The target is holo-[acyl-carrier-protein] synthase.

Target sequence: MIDIRRIEKTLARHGERFTNRCFTEVERARSDRRAARAASYAKRFAAKEACSKALGTGLSHGVFWRDMGVVNLPGGKPTMQLSGGAATRLQQMTPAGMVCAIHLTITDDYPMAQAFVIIEALARS

Starting antibody Fv, with heavy (HC) and light (LC) chains each numbered sequentially: VH: QVQLQQSGPRLVRPSQTLSLTCAISGDSIDALLAAWSWIRQSPSRGLEWLGRTLLLFGPTNDYAVSVKSRITVNPDTSRNQFTLQLNSVTPEDTALYYCARLDLLLPEDFIWGQGTLVTVSS VL: QSALTQPASVSGSPGQSITISCTGTSSDIGGYDSVSWYQQHPDKAPKVLLYEVSKRPSGVSSRFSGSKSGNTASLTISGLQAEDQADYHCSSPASGNQYVFGGGTKLTVL

Nothing here is measured; every structure and outcome is a computed prediction.

## Mutant 1

HC Asp30Ala/Leu105Ser is combined with LC Asn97Ser. HC Leu105, in CDR-H3, rests against target His14, Phe18 and Arg21. HC Asp30 hydrogen-bonds through its backbone to target Arg6, and LC Asn97 only grazes the target.

Per the model, these substitutions probably impair recognition of the target, so they are dropped. HC Ala30 keeps the backbone bond, while HC Ser105 trades the leucine's contacts for target Trp65. A hydroxyl may suit these aromatic surroundings poorly, though its effect is not isolated.

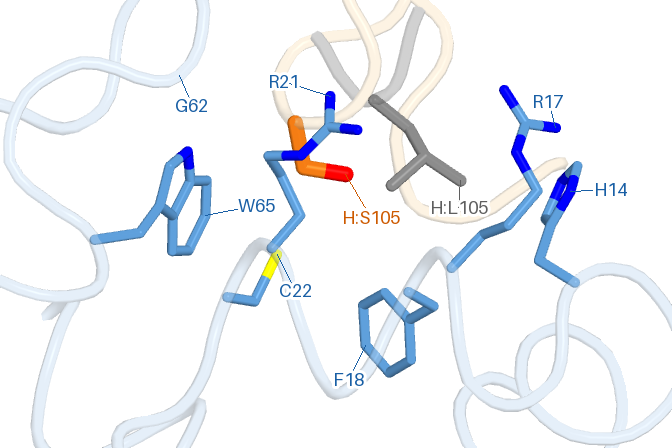
HC Leu105Ser near target His14, Phe18, Arg21 and Trp65, with the old side chain gray, the new one orange and target residues blue. The close-ups each come from a single predicted structure, whose polar contacts are dashed; some don't hold up in repeat predictions, and the text doesn't count them.

## Mutant 2

HC Leu54Tyr/Leu105Tyr replaces a CDR-H2 leucine that skims target Ser60 and the CDR-H3 leucine beside target Phe18.

Modeling suggests that the binder loses much of its affinity, and the parent sequence stands. No reliable binding geometry emerges. Tyrosine may be too bulky at HC 105, but either substitution could be responsible.

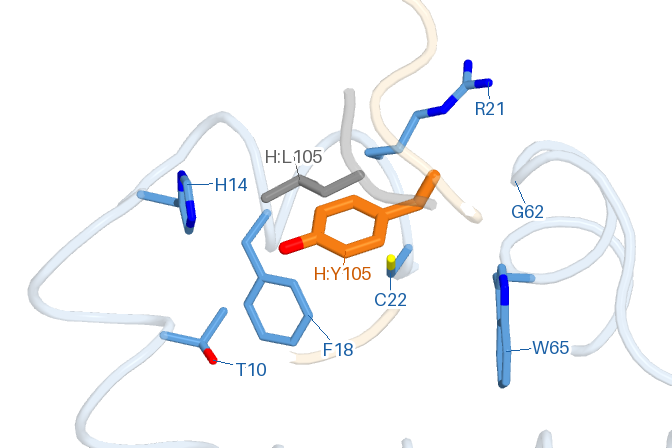
HC Leu105Tyr among target His14, Phe18, Arg21 and Trp65.

## Mutant 3

HC Leu55Ile is paired with LC Ser34Gly. The CDR-H2 leucine bonds through its backbone to target Arg6, and the CDR-L1 serine brushes target Val63.

Introduced into this binder, the pair is a predicted setback for binding and is discarded. HC Ile55 preserves the bond, and LC Gly34 has no lasting contact. These small differences do not explain the loss.

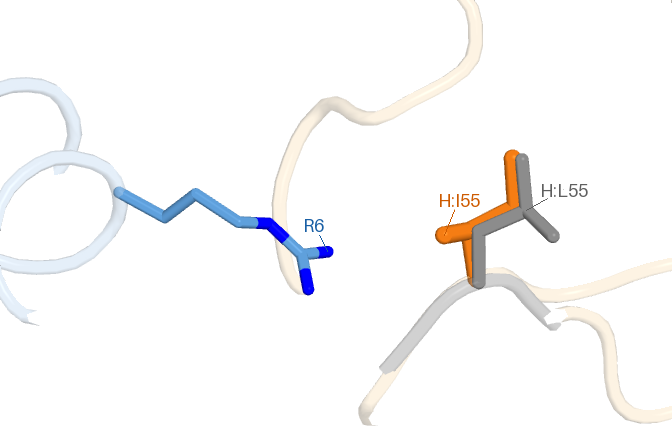
HC Leu55Ile beside target Arg6.

## Mutant 4

HC Asp27Ile/Leu105Ser changes the CDR-H1 aspartate salt-bridged to target Arg13 and the leucine lying against target His14, Phe18 and Arg21.

As far as predicted binding goes, the pair is strongly detrimental and is set aside. The binder cannot be placed with confidence. Isoleucine cannot pair with arginine's charge, which may add to any cost of the serine.

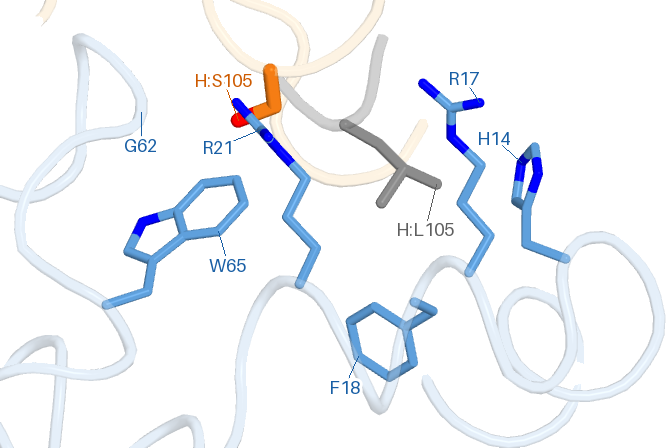
HC Leu105Ser, overlaid on the parent's pose, near target His14, Phe18 and Arg21.

## Mutant 5

HC Asp27Thr/Leu55Arg/Pro107Val spans all three heavy-chain CDRs. The original residues respectively form a salt bridge with target Arg13, a backbone bond to target Arg6 and a packing contact with target Arg21.

Per the computation, the set appears to compromise binding severely and is not kept. The complex is too uncertain to assign contacts. Removing an acid while adding a base plausibly works against this arginine-rich surface.

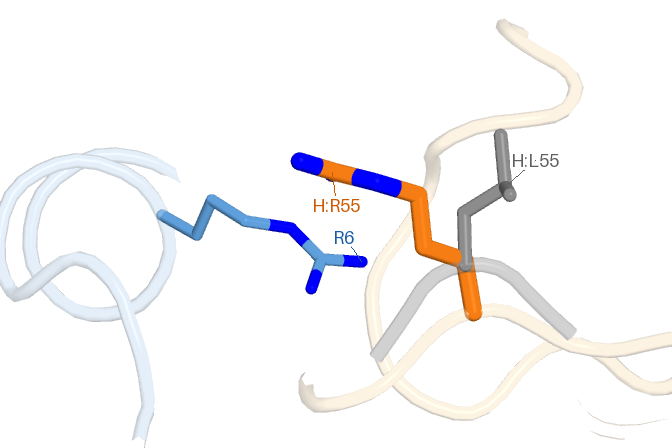
HC Leu55Arg next to target Arg6.

## Mutant 6

HC Leu56Ile/Leu105Ala comes with LC Tyr99Leu. HC Leu56, in CDR-H2, touches target Phe45 and bonds through its backbone to Arg6. HC Leu105 meets target His14, Phe18 and Arg21, and LC Tyr99, in CDR-L3, leans on target His61.

Per the model, the combination probably enhances recognition of the target, and it becomes the parent sequence. HC Ile56 adds contact with target Leu59, HC Ala105 retains only a backbone bond to target Arg21, and LC Leu99 scarcely reaches target His61. Better CDR-H2 packing may offset the lost contacts, but no single substitution can be credited.

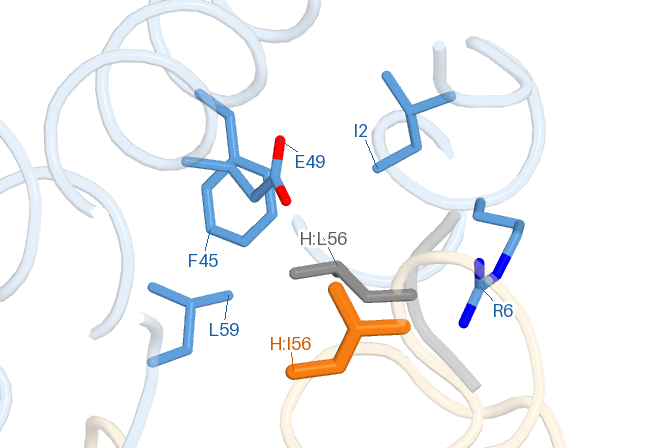
HC Leu56Ile with target Arg6, Phe45 and Leu59.

## Mutant 7

HC Leu54Lys/Phe110Ala alters positions in CDR-H2 and CDR-H3, neither in steady contact with the target.

Modeling suggests that the binder gains affinity, making this the new parent sequence. Neither new residue engages the target steadily. Elsewhere, HC Leu32 gains contact with target Arg6, HC Ile56 exchanges target Leu59 for Trp65, and contacts from HC Leu33 and Arg52 are lost. The benefit may be indirect, through loop shape; the contacts do not settle it.

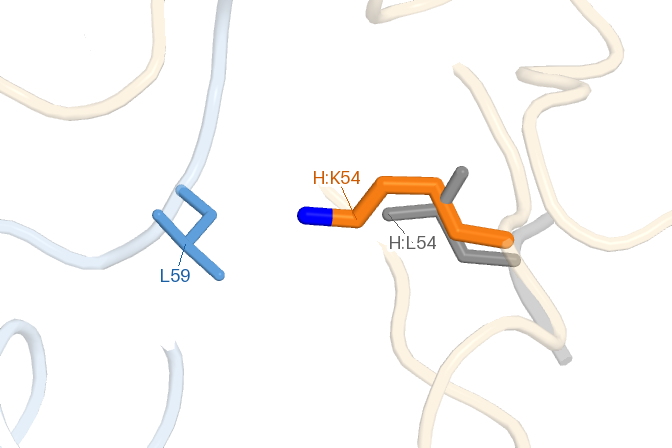
HC Leu54Lys shown with target Leu59.

## Mutant 8

HC Phe57Asn/Leu104Lys replaces a CDR-H2 ring nestled against target Ile2, Phe45 and Glu49, and a CDR-H3 leucine sharing a backbone hydrogen bond with target Gly62.

Introduced into this binder, the pair is predicted to be neutral, so the parent sequence stays. HC Asn57 bonds to the backbone of target Met1. HC Lys104 bonds to the target backbone at Leu59 and Val63 and lies along Leu59, Phe64 and Trp65. These contacts may compensate for the lost aromatic packing.

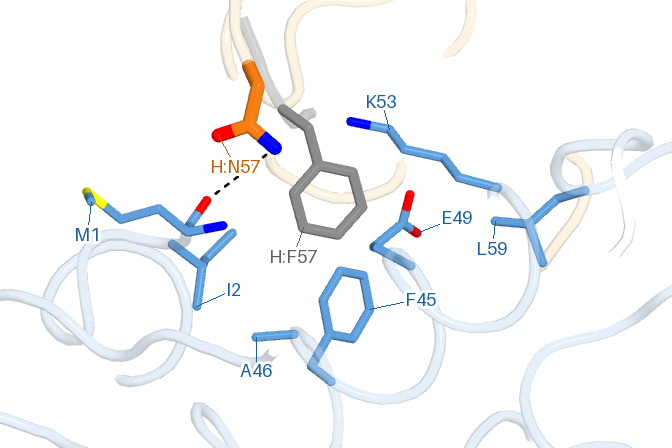
HC Phe57Asn near target Met1, Ile2, Phe45 and Glu49.

## Mutant 9

HC Leu106Thr accompanies LC Tyr32Asn. The CDR-H3 leucine lies across target His14, Arg17 and Arg21, and the CDR-L1 tyrosine touches target His61.

For modelled binding, this pair is highly detrimental and goes no further. HC Thr106 reaches only target Arg21, and LC Asn32 has no stable partner. Smaller polar side chains probably cover too little surface at one or both sites.

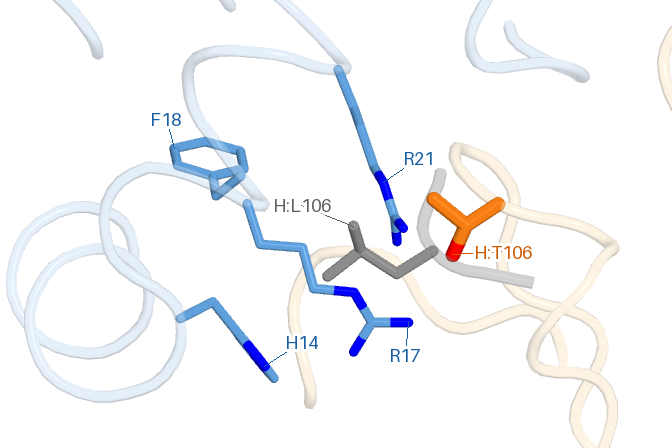
HC Leu106Thr facing target His14, Arg17 and Arg21.

## Mutant 10

HC Leu55Glu/Ile56Leu changes two CDR-H2 residues whose backbones bond to target Arg6. The isoleucine also contacts target Phe45 and Trp65.

Per the prediction, the pair appears to be neutral, and the parent sequence is retained. All those contacts persist. Bonds made by the backbone may leave some freedom in the choice of side chain.

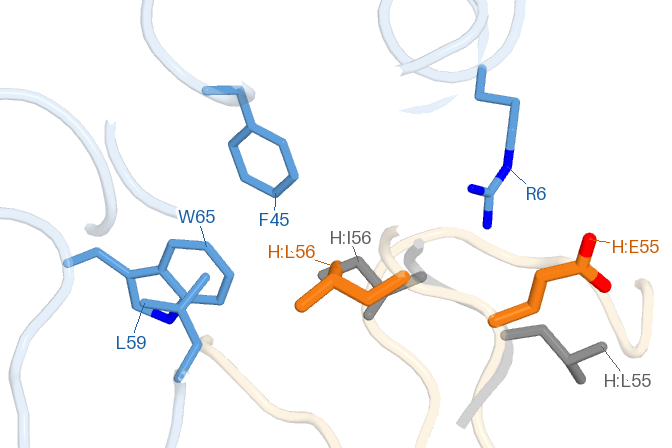
HC Leu55Glu/Ile56Leu with target Arg6, Phe45 and Trp65.

## Mutant 11

HC Ile56Leu/Ala105Leu restores two starting leucines. The isoleucine sits against target Phe45 and Trp65, while the alanine offers a backbone bond to target Arg21.

Per the model, this probably leaves recognition intact; the parent sequence is unchanged. HC Leu56 loses target Trp65, while HC Leu105 contacts target Phe18, Arg21, Cys22 and Trp65. HC Leu32 loses target Phe18, so packing may simply be redistributed.

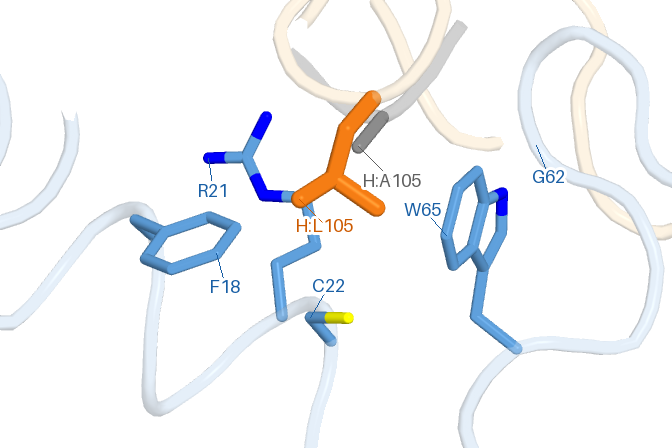
HC Ala105Leu among target Phe18, Arg21, Cys22 and Trp65.

## Mutant 12

HC Glu108Phe is joined by LC Pro93Met. The CDR-H3 glutamate forms salt bridges with target Arg17 and Arg21, and the CDR-L3 proline abuts target His61.

Modeling suggests a large loss of affinity, and the mutant is dropped. HC Phe108 rests on target Arg17, and LC Met93 meets target Ser60. The lost charge pairing is a likely cause, although replacing proline could also loosen its loop.

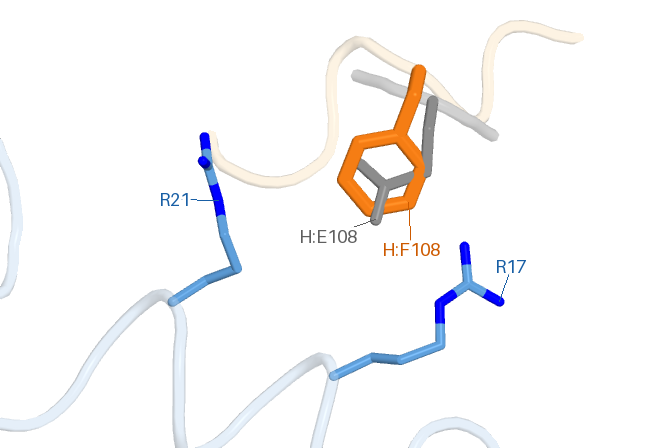
HC Glu108Phe beside target Arg17 and Arg21.

## Mutant 13

HC Ala31Arg/Leu33Trp/Glu108Asp enlarges two CDR-H1 residues and shortens the acid bridging target Arg17 and Arg21. The alanine grazes target Arg6, and the leucine contacts target Phe18 and Phe45.

Introduced into this binder, the set is a major predicted setback and is not adopted. HC Arg31 sits near the likewise positive target Arg13, and HC Asp108 pairs only with target Arg17. HC Trp33 adds target Thr10, Cys22 and Trp65, but poorer electrostatics or crowding may outweigh that packing.

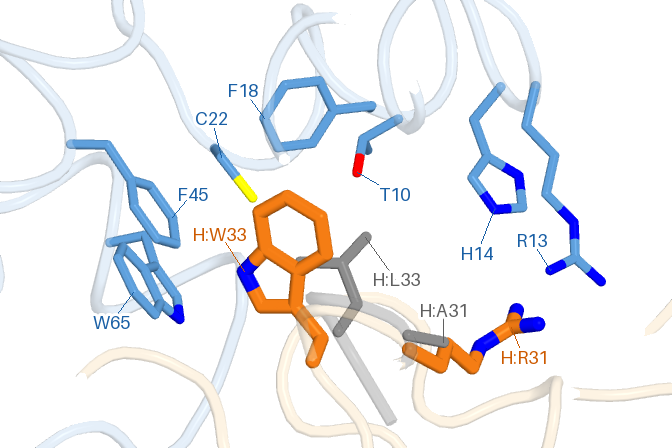
HC Ala31Arg/Leu33Trp near target Arg13, Phe18, Phe45 and Trp65.

## Mutant 14

HC Ala31Ser/Leu106Phe changes the alanine bordering target Arg6 and the leucine covering target His14, Arg17 and Arg21.

As far as computed binding goes, the pair is neutral, leaving the parent sequence in place. HC Ser31 hydrogen-bonds to target Arg13. HC Phe106 keeps the leucine's partners and adds target Phe18, suggesting that either large hydrophobic residue serves here.

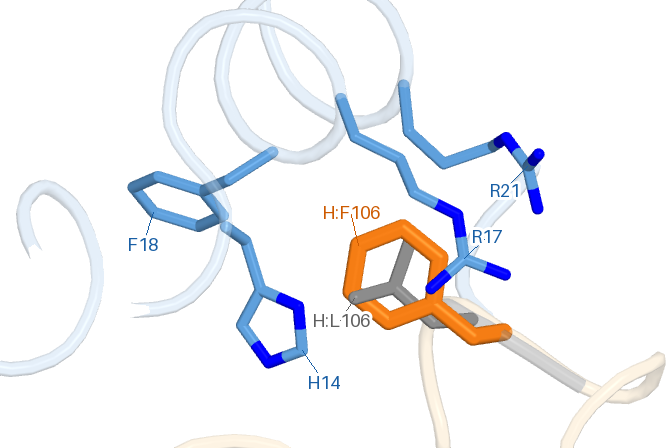
HC Leu106Phe against target His14, Arg17, Phe18 and Arg21.

## Mutant 15

HC Asp30Ala/Phe57Met/Leu106Arg affects each heavy-chain CDR. The aspartate's backbone bonds to target Arg6, the phenylalanine meets target Ile2, Phe45 and Glu49, and the leucine spans target His14, Arg17 and Arg21.

Per the computation, the set appears to compromise binding greatly and is rejected. No dependable complex is obtained. Repulsion between HC Arg106 and the target's arginines is one possible cause.

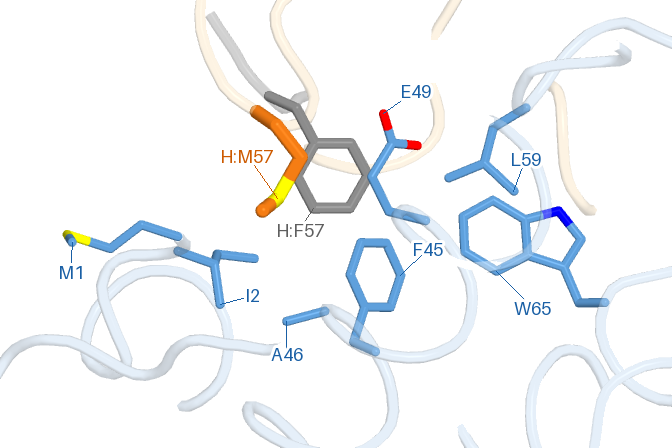
HC Phe57Met with target Ile2, Phe45 and Glu49.

## Final design

Mutant 7 is the best overall, carrying HC Leu54Lys/Leu56Ile/Leu105Ala/Phe110Ala and LC Tyr99Leu. It is predicted to bind far better than the starting design, with a confidently modelled interface.

Final sequence: VH: QVQLQQSGPRLVRPSQTLSLTCAISGDSIDALLAAWSWIRQSPSRGLEWLGRTKLIFGPTNDYAVSVKSRITVNPDTSRNQFTLQLNSVTPEDTALYYCARLDLALPEDAIWGQGTLVTVSS VL: QSALTQPASVSGSPGQSITISCTGTSSDIGGYDSVSWYQQHPDKAPKVLLYEVSKRPSGVSSRFSGSKSGNTASLTISGLQAEDQADYHCSSPASGNQLVFGGGTKLTVL

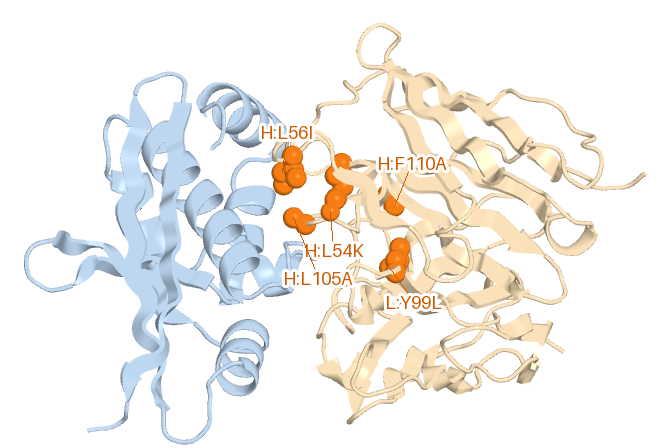
The final complex, with the target pale blue, the binder pale orange and side chains that differ from the start as orange spheres.

## What the predictions favor

Because substitutions come in groups, preferences at single positions are inferences. The predictions favor acids facing the target's helical arginines: HC Asp27 at Arg13, HC Glu108 at Arg17 and Arg21, HC Asp109 at Arg17, and LC Glu52 at Arg21.

They also favor hydrophobic cover, with HC Leu32 and Leu33 on target Phe18 and Phe45, isoleucine or leucine at HC 56, and leucine or phenylalanine at HC 106. LC Tyr32 and Pro93 cover target His61. HC Phe57 adds packing, though asparagine is tolerated there alongside HC Lys104. HC 30, 55, 56, 104 and 105 supply backbone hydrogen bonds, and alanine or leucine suits HC 105.

The predictions argue against losing the acid at HC 27 or 108, shortening HC Glu108, or placing arginine at HC 31, 55 or 106. Serine or tyrosine at HC 105, and small polar residues at HC 106 or LC 32, likewise appear only in mutants expected to bind more weakly.